Recognition of an endonuclease surface by a nanobody

The target is an endonuclease, possibly a single domain of it, and its site poses a problem of mixed chemistry. Aromatic and aliphatic side chains on helices and strands lie alongside arginines and acidic loops. A binder must cover the nonpolar surface while compensating any charged group that it deprives of water.

Target sequence: MGAVSTSLIEEARTIFSNLGYEVTDDGEELRAERKWRTVHVTTADPEQAATHGQLRCFVARAERAAEVRQRLLAAEPEYDWAVVSVDDDDYRVLHPDADVLPAP

Starting nanobody sequence: EVQLVESGGGLVQAGGSLRLFCAASGFTSSNTASAWLRQAPGKRREWVADIFRFGETNYADSVKDRFTISRDNAKNTVSLQMNSLKPEDTAIYFCARFFFSVVILGIEDDEDLMYWGQGTQVTVSS

Predicted complex (target, then binder):
Amino acid sequence: MGAVSTSLIEEARTIFSNLGYEVTDDGEELRAERKWRTVHVTTADPEQAATHGQLRCFVARAERAAEVRQRLLAAEPEYDWAVVSVDDDDYRVLHPDADVLPAP
Amino acid sequence: EVQLVESGGGLVQAGGSLRLFCAASGFTSSNTASAWLRQAPGKRREWVADIFRFGETNYADSVKDRFTISRDNAKNTVSLQMNSLKPEDTAIYFCARFFFSVVILGIEDDEDLMYWGQGTQVTVSS
């Protein structure tokens, strides 16, 4: 390969690993485990992602992250969720109720 | 202003039961999870149990099957039923509230990013 572009799912794996999670594959998703918690991590669109598990994180490129958040708000899923917005140099976490949450 | 106030602590004989309560005020969002933690003298604070918005509960192995976390959304309270108490359960018990996004970042170990109560003492005599 000439220039190698890291896939979004591999960037997600790196992010969660650096945050101290043990990350394993779970089909097309990742399973991220830390302490007493399991977070299911996906790069799929909300309508096509699995809906199992009570804690779900959607990882998206920065230019799409706001759209993904809006689709999740409209869907009103029965799990806790957040969106991780990935930029070339950084990431940030988008909250379901951004107006009431302090950013870390 | 967010406030968490614990109550229900006290002295109890080994094998006995106590129920702790945590009253919350000042939260404007229902997107929070609740936890109980405890700190024995000279030890690090340890996680005991948590409950998430849609009812998922998790317990430390040392309290599993003896403690039950529950929530009353109408009263904005979280409780911890503690049965079959042992002397090693002696500690100050704290309730905490946090958003799921905090869980993602793994920063619940940074107490500055969780809301904490002042704690309630539980003492279990042998």

Every structure and change in binding described here comes from computation, not from measurement. Numbering is sequential along each chain and follows no antibody scheme. Target residues are labelled as such, and all others belong to the nanobody.

At the start, CDR3 supplies much of the interface: F100, I104 and L105 meet nonpolar side chains, and E108 pairs with target R34 and R37. CDR2 reaches target W36, E78 and Y79, while CDR1 meets target D97. Each variant is built on and compared with the working design, the best so far, which is initially the starting sequence.

1. When F to R at position 52 and F to L at position 100 are applied, contact with the target should weaken. In the working design, F52 of CDR2 and F100 of CDR3 both rest on target L55, with F100 also reaching target V39, D80, W81 and A82. The variant cannot be placed reliably on the target. A charge beside a leucine may be costly, but the substitutions are not tested separately, and neither is kept.

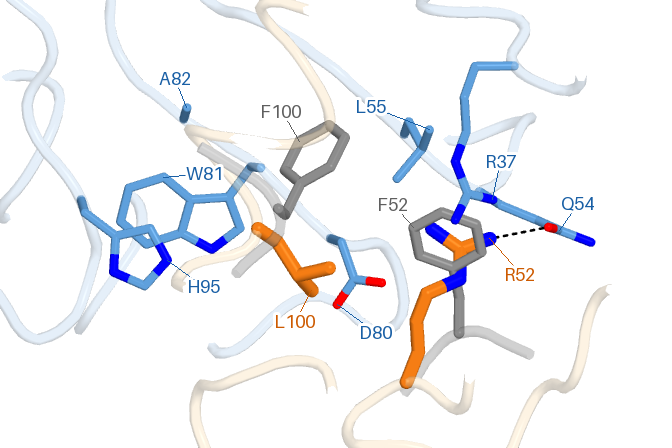
F to R at position 52 and F to L at position 100 near target L55, D80 and W81, with old side chains gray, new ones orange and target residues blue. These views use one predicted model apiece and draw its polar contacts as dashes; only those that persist from model to model count as bonds in the text.

2. As a result of N to Y at position 31 and T to Y at position 32, predicted affinity is gained. In CDR1, the hydrogen bond from N31 to target D97 gives way to packing of Y31 against target L73 and P96. Y32 grazes target V100, whereas threonine has no stable partner, and R53 gains contact with target D80. The larger rings plausibly cover more nonpolar surface. This becomes the working design.

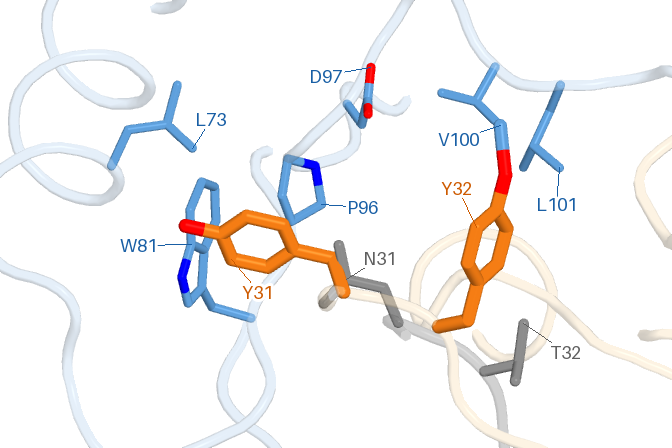
N to Y at position 31 and T to Y at position 32, with target L73, P96, D97 and V100.

3. After S to D at position 29, F to R at position 100 and L to K at position 113, predicted affinity is much lower. Beforehand, S29 hydrogen-bonds to target D97, F100 lies among target V39, L55 and W81, and L113 leans on target P102. No dependable arrangement emerges for the variant. An acid facing an acid and cations on nonpolar surface are all possible causes. The working design stands.

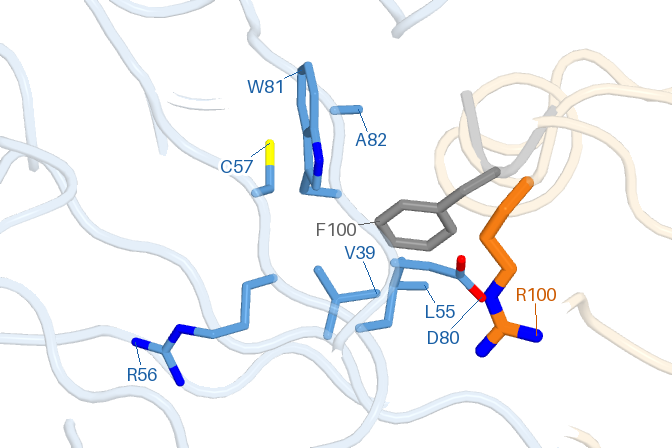
F to R at position 100, with target V39, L55, D80 and W81.

4. When Y to E at position 31 and Y to Q at position 32 are applied, binding is expected to weaken. E31 gives up the tyrosine's packing on target L73 and P96 and sits against the like charge of target D97, while Q32 loses the light touch on target V100. Repulsion and lost packing probably combine, and both tyrosines stay.

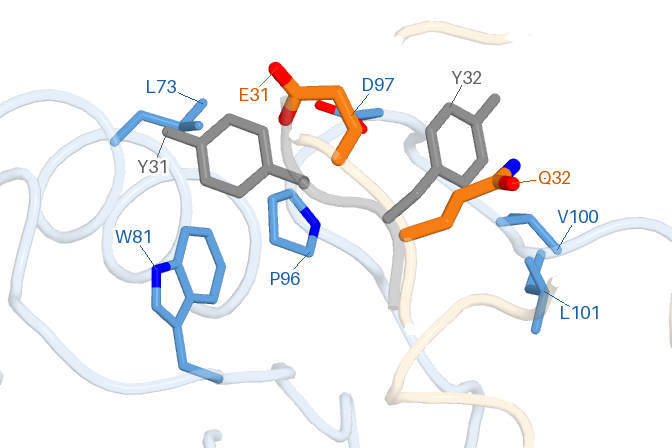
Y to E at position 31 and Y to Q at position 32, with target L73, P96, D97 and V100.

5. As a result of D to Y at position 50 and Y to L at position 59, modelled affinity is lost. In CDR2, the salt bridge from D50 to target R37 is exchanged for packing of Y50 on target W36, a residue that Y59 brushes and L59 no longer holds. F52 and V103 also gain contact with that tryptophan, so extra packing seems not to repay the missing ion pair. The variant is set aside.

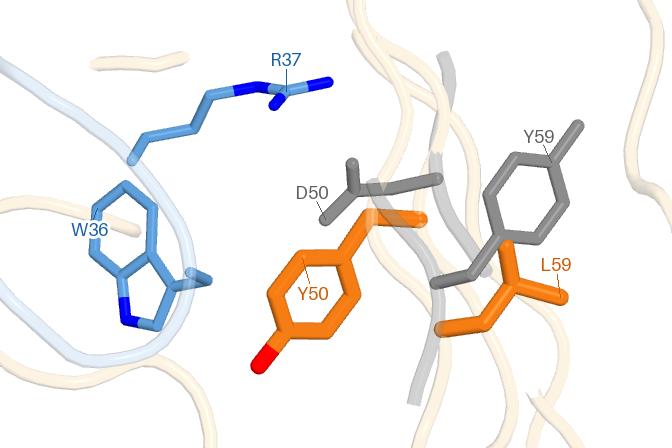
D to Y at position 50 and Y to L at position 59, with target W36 and R37.

6. After F to L at position 100 and I to R at position 107, predicted affinity is higher. L100 retains target L55, D80 and W81 but gives up target V39, R56 and A82. Position 107 has no steady partner before or after, so the contacts do not explain the gain. Leucine is evidently tolerated here, which casts suspicion on R52 in design 1. Both substitutions are carried forward.

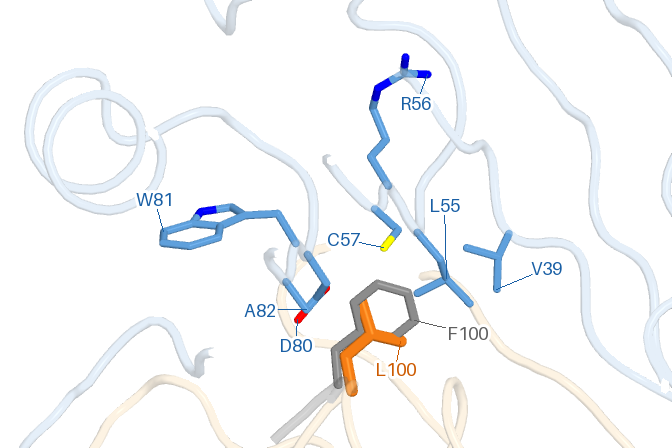
F to L at position 100, with target V39, L55, D80, W81 and A82.

7. When F to G at position 54 and E to T at position 56 are applied, modelled binding weakens sharply. The ring of F54 lies on target loop residues E78 and Y79, whereas glycine offers only a backbone hydrogen bond to target D80. T56 keeps the contact with target Q54, but the nanobody shifts and L100 leaves target L55. Loss of the ring is the likelier cause, and neither change is retained.

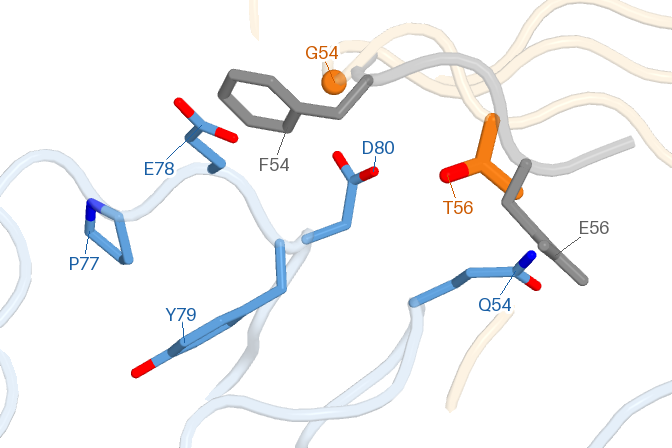
F to G at position 54 and E to T at position 56, with target Q54, E78, Y79 and D80.

8. As a result of Y to V at position 32 and S to D at position 101, much predicted affinity is lost. S101 touches target V93 and hydrogen-bonds to target H95, while D101 lies against target L101, probably a poor neighbour for a carboxylate. The nanobody moves, taking position 32 from target V100 to target L55 and D80 and pulling Y31 off its partners. The working design is unchanged.

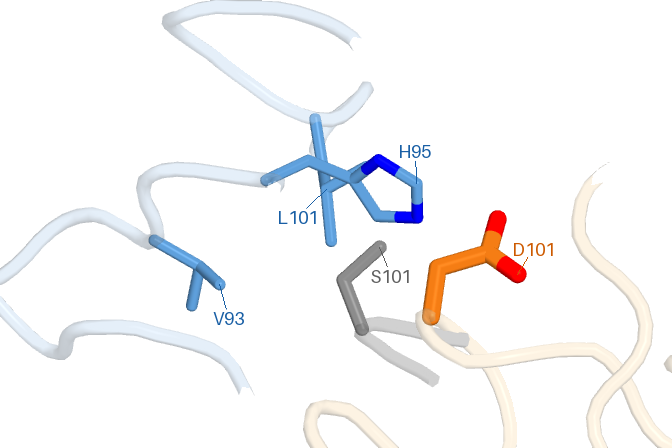
S to D at position 101, with target V93, H95 and L101.

9. After E to Q at position 56 and I to T at position 104, computed affinity is far lower. Q56 still meets target Q54. I104, however, nestles against target F16 and C57 with a backbone hydrogen bond to target Y21, and T104 only skims target F16 and Y21 in a displaced complex. Threonine appears too small and polar for this hydrophobic patch. The pair is dropped.

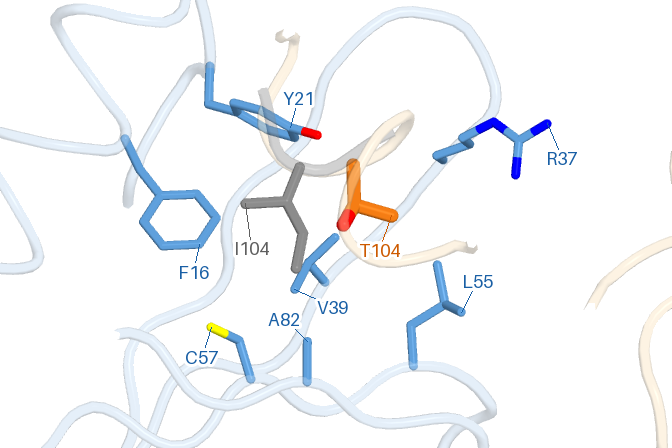
I to T at position 104, with target F16, Y21 and C57.

10. When G to Y at position 106 and E to Y at position 108 are applied, binding is predicted to weaken greatly. Y108 still touches and hydrogen-bonds to target R37, but the glutamate's salt bridges to target R34 and R37 are gone. Position 106 moves from the edge of target R34 onto target V93, and L100 loses target L55. Lost charge pairing and added bulk in the loop may both contribute. Neither tyrosine is adopted.

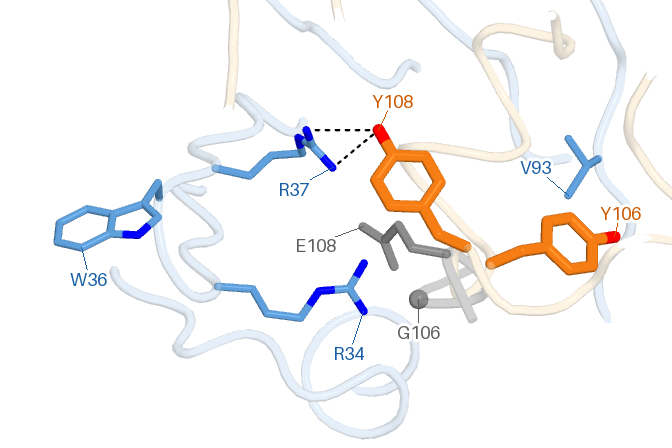
G to Y at position 106 and E to Y at position 108, with target R34, R37 and V93.

11. As a result of R to A at position 53 and L to Y at position 100, predicted affinity is gained. A53 surrenders the arginine's salt bridge to target D80 and hydrogen bond to target Y79, but keeps its backbone bond to the aspartate. Y100 now hydrogen-bonds to that same aspartate, holds target L55, and trades target W81 for P96. F54 also gains a backbone bond to target D80. Tyrosine plausibly suits a spot that is both nonpolar and acidic, though the alanine may share the credit. This is the new working design.

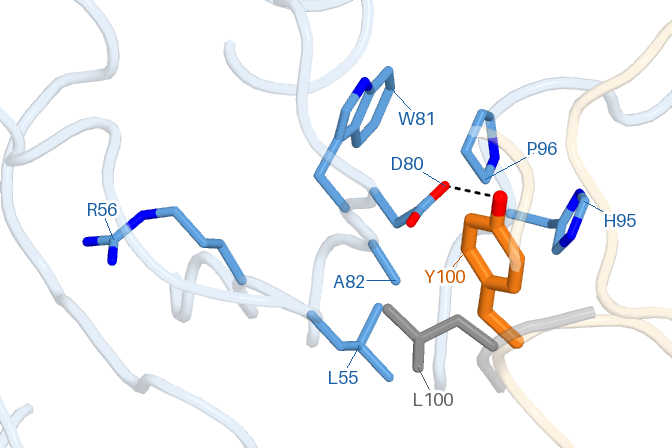
L to Y at position 100, with target L55, D80, W81 and P96.

12. After F to V at position 54, I to W at position 104 and L to I at position 105, expected affinity is much lower. In the working design, F54 covers target E78 to D80, I104 fits among target F16, L55 and V93, and L105 meets target L19 and V93. The variant yields no trustworthy complex, so crowding by tryptophan and poorer reach by the branched replacements remain conjectures. None is kept.

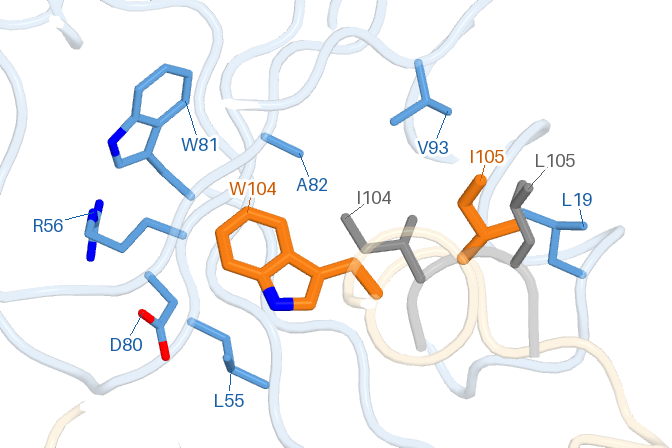
I to W at position 104 and L to I at position 105, with target L19, L55 and V93.

13. When F to N at position 99, S to G at position 101 and Y to F at position 115 are applied, binding is expected to strengthen. N99 stays on target H95 and exchanges the ring's packing on target V100, L101 and P102 for a hydrogen bond to target D99. G101 drops the serine's contact with target V93 and bonds through its backbone to target H95. F115 loses only marginal contacts. The polar bonds may outweigh the lost packing, or CDR3 may settle better, since Y100 gains target W81 and L105 gains target L101. All three enter the working design.

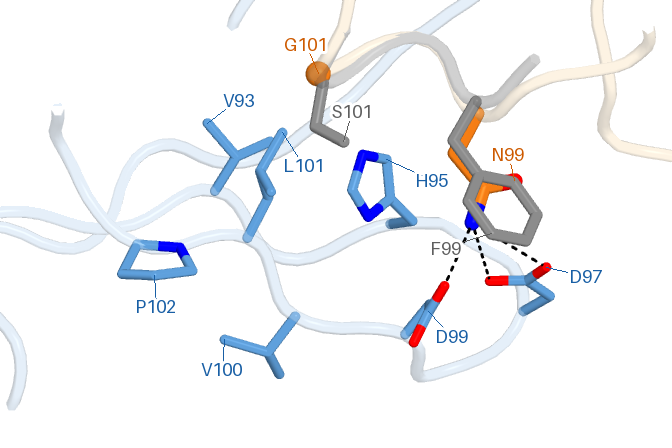
F to N at position 99 and S to G at position 101, with target V93, H95, D99 and L101.

14. As a result of N to P at position 99 and Y to F at position 100, a great deal of computed affinity is lost. Packing persists at both positions, and F100 even adds target V39, but the hydrogen bonds to target D99 and D80 disappear. This suggests that the donors matter, although proline may also strain the loop. N99 and Y100 remain.

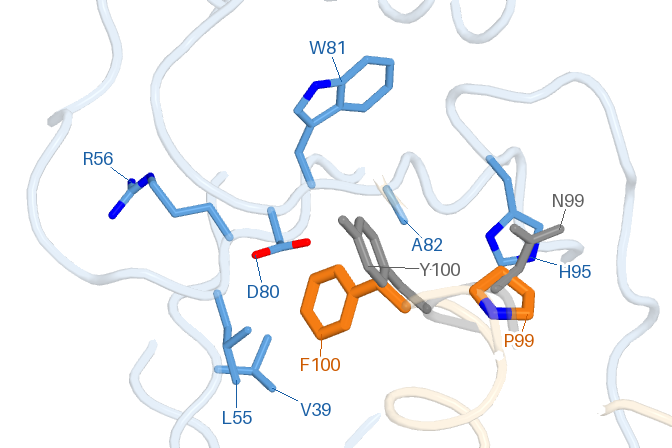
N to P at position 99 and Y to F at position 100, with target L55, D80, W81 and H95.

15. After F to Y at position 54 and R to L at position 107, predicted affinity is about the same. Y54 reproduces the phenylalanine's contacts with target E78, Y79 and D80, and either residue at 107 only grazes target L101 and P104. The added hydroxyl appears to find no partner, and the working design is retained.

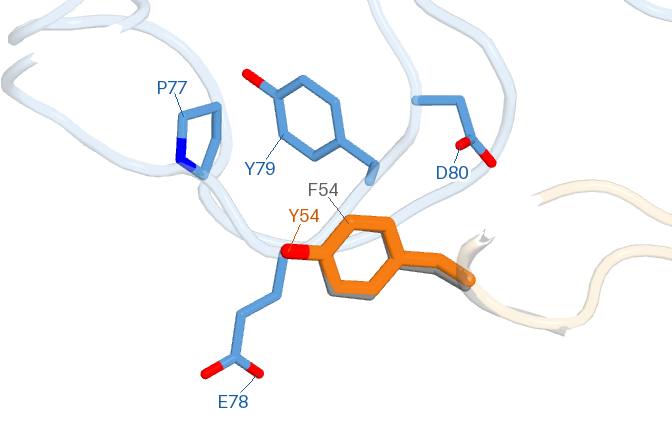
F to Y at position 54, with target E78, Y79 and D80.

16. When Y to N at position 100, R to K at position 107 and E to D at position 108 are applied, modelled binding weakens severely. The variant has no reliable placement, so any explanation is tentative. Asparagine lacks the ring that covers target L55 and W81, and aspartate may be too short to bridge target R34 and R37. Position 107 is peripheral and keeps its charge. The substitutions are discarded.

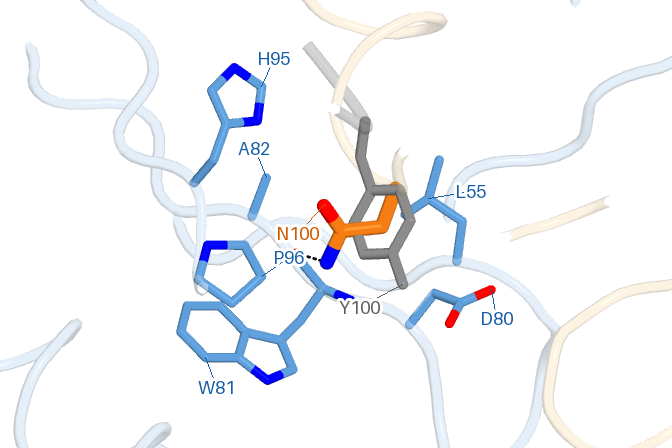
Y to N at position 100, with target L55, D80 and W81.

17. As a result of Y to H at position 31 and N to L at position 99, much predicted affinity is lost. H31 still rests on target P96, and L99 on target H95, but leucine cannot hydrogen-bond to target D99. Further along CDR3, V103 loses its backbone bond to target R34 and L105 leaves target L101. As in design 14, N99 is implicated without being isolated, and the variant is not adopted.

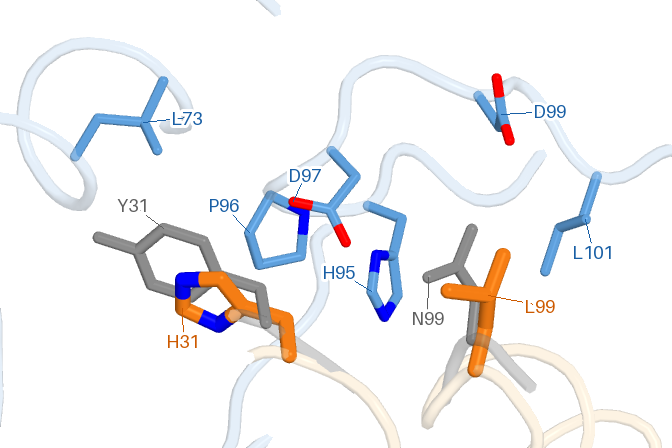
Y to H at position 31 and N to L at position 99, with target H95, P96 and D99.

The best of the series is design 13, which has a confidently modelled interface and is predicted to bind far better than the start. It differs from the start in carrying Y31, Y32, A53, N99, Y100, G101, R107 and F115.

Final sequence: EVQLVESGGGLVQAGGSLRLFCAASGFTSSYYASAWLRQAPGKRREWVADIFAFGETNYADSVKDRFTISRDNAKNTVSLQMNSLKPEDTAIYFCARFNYGVVILGREDDEDLMFWGQGTQVTVSS

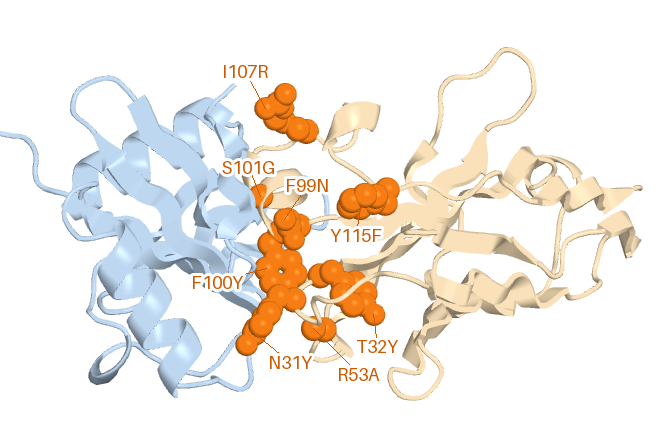
The final complex, with the target pale blue, the nanobody pale orange and the side chains that differ from the start as orange spheres.

The predictions favor a CDR3 that combines hydrophobic fit with well-placed polar groups. I104 and L105 provide medium-sized aliphatic side chains for the surface around target F16, L19, L55 and V93. Y100 offers a ring to target L55 and W81 and a hydrogen bond to target D80, N99 bonds to target D99, and the backbone of G101 meets target H95. Acids at positions 50 and 108 answer the target's arginines, while aromatic rings at 31 and 54 cover target P96 and the target's E78 to D80 segment. Position 54 appears to accept phenylalanine or tyrosine, and position 107 also seems permissive.

Because the substitutions come in groups, these preferences are inferred. On that footing, the predictions disfavor acids at 31 and 101, a charged or small polar residue at 100, a much smaller or larger one at 104, and removal of the ring at 54, the donor at 99 or the salt bridges to target R34 and R37.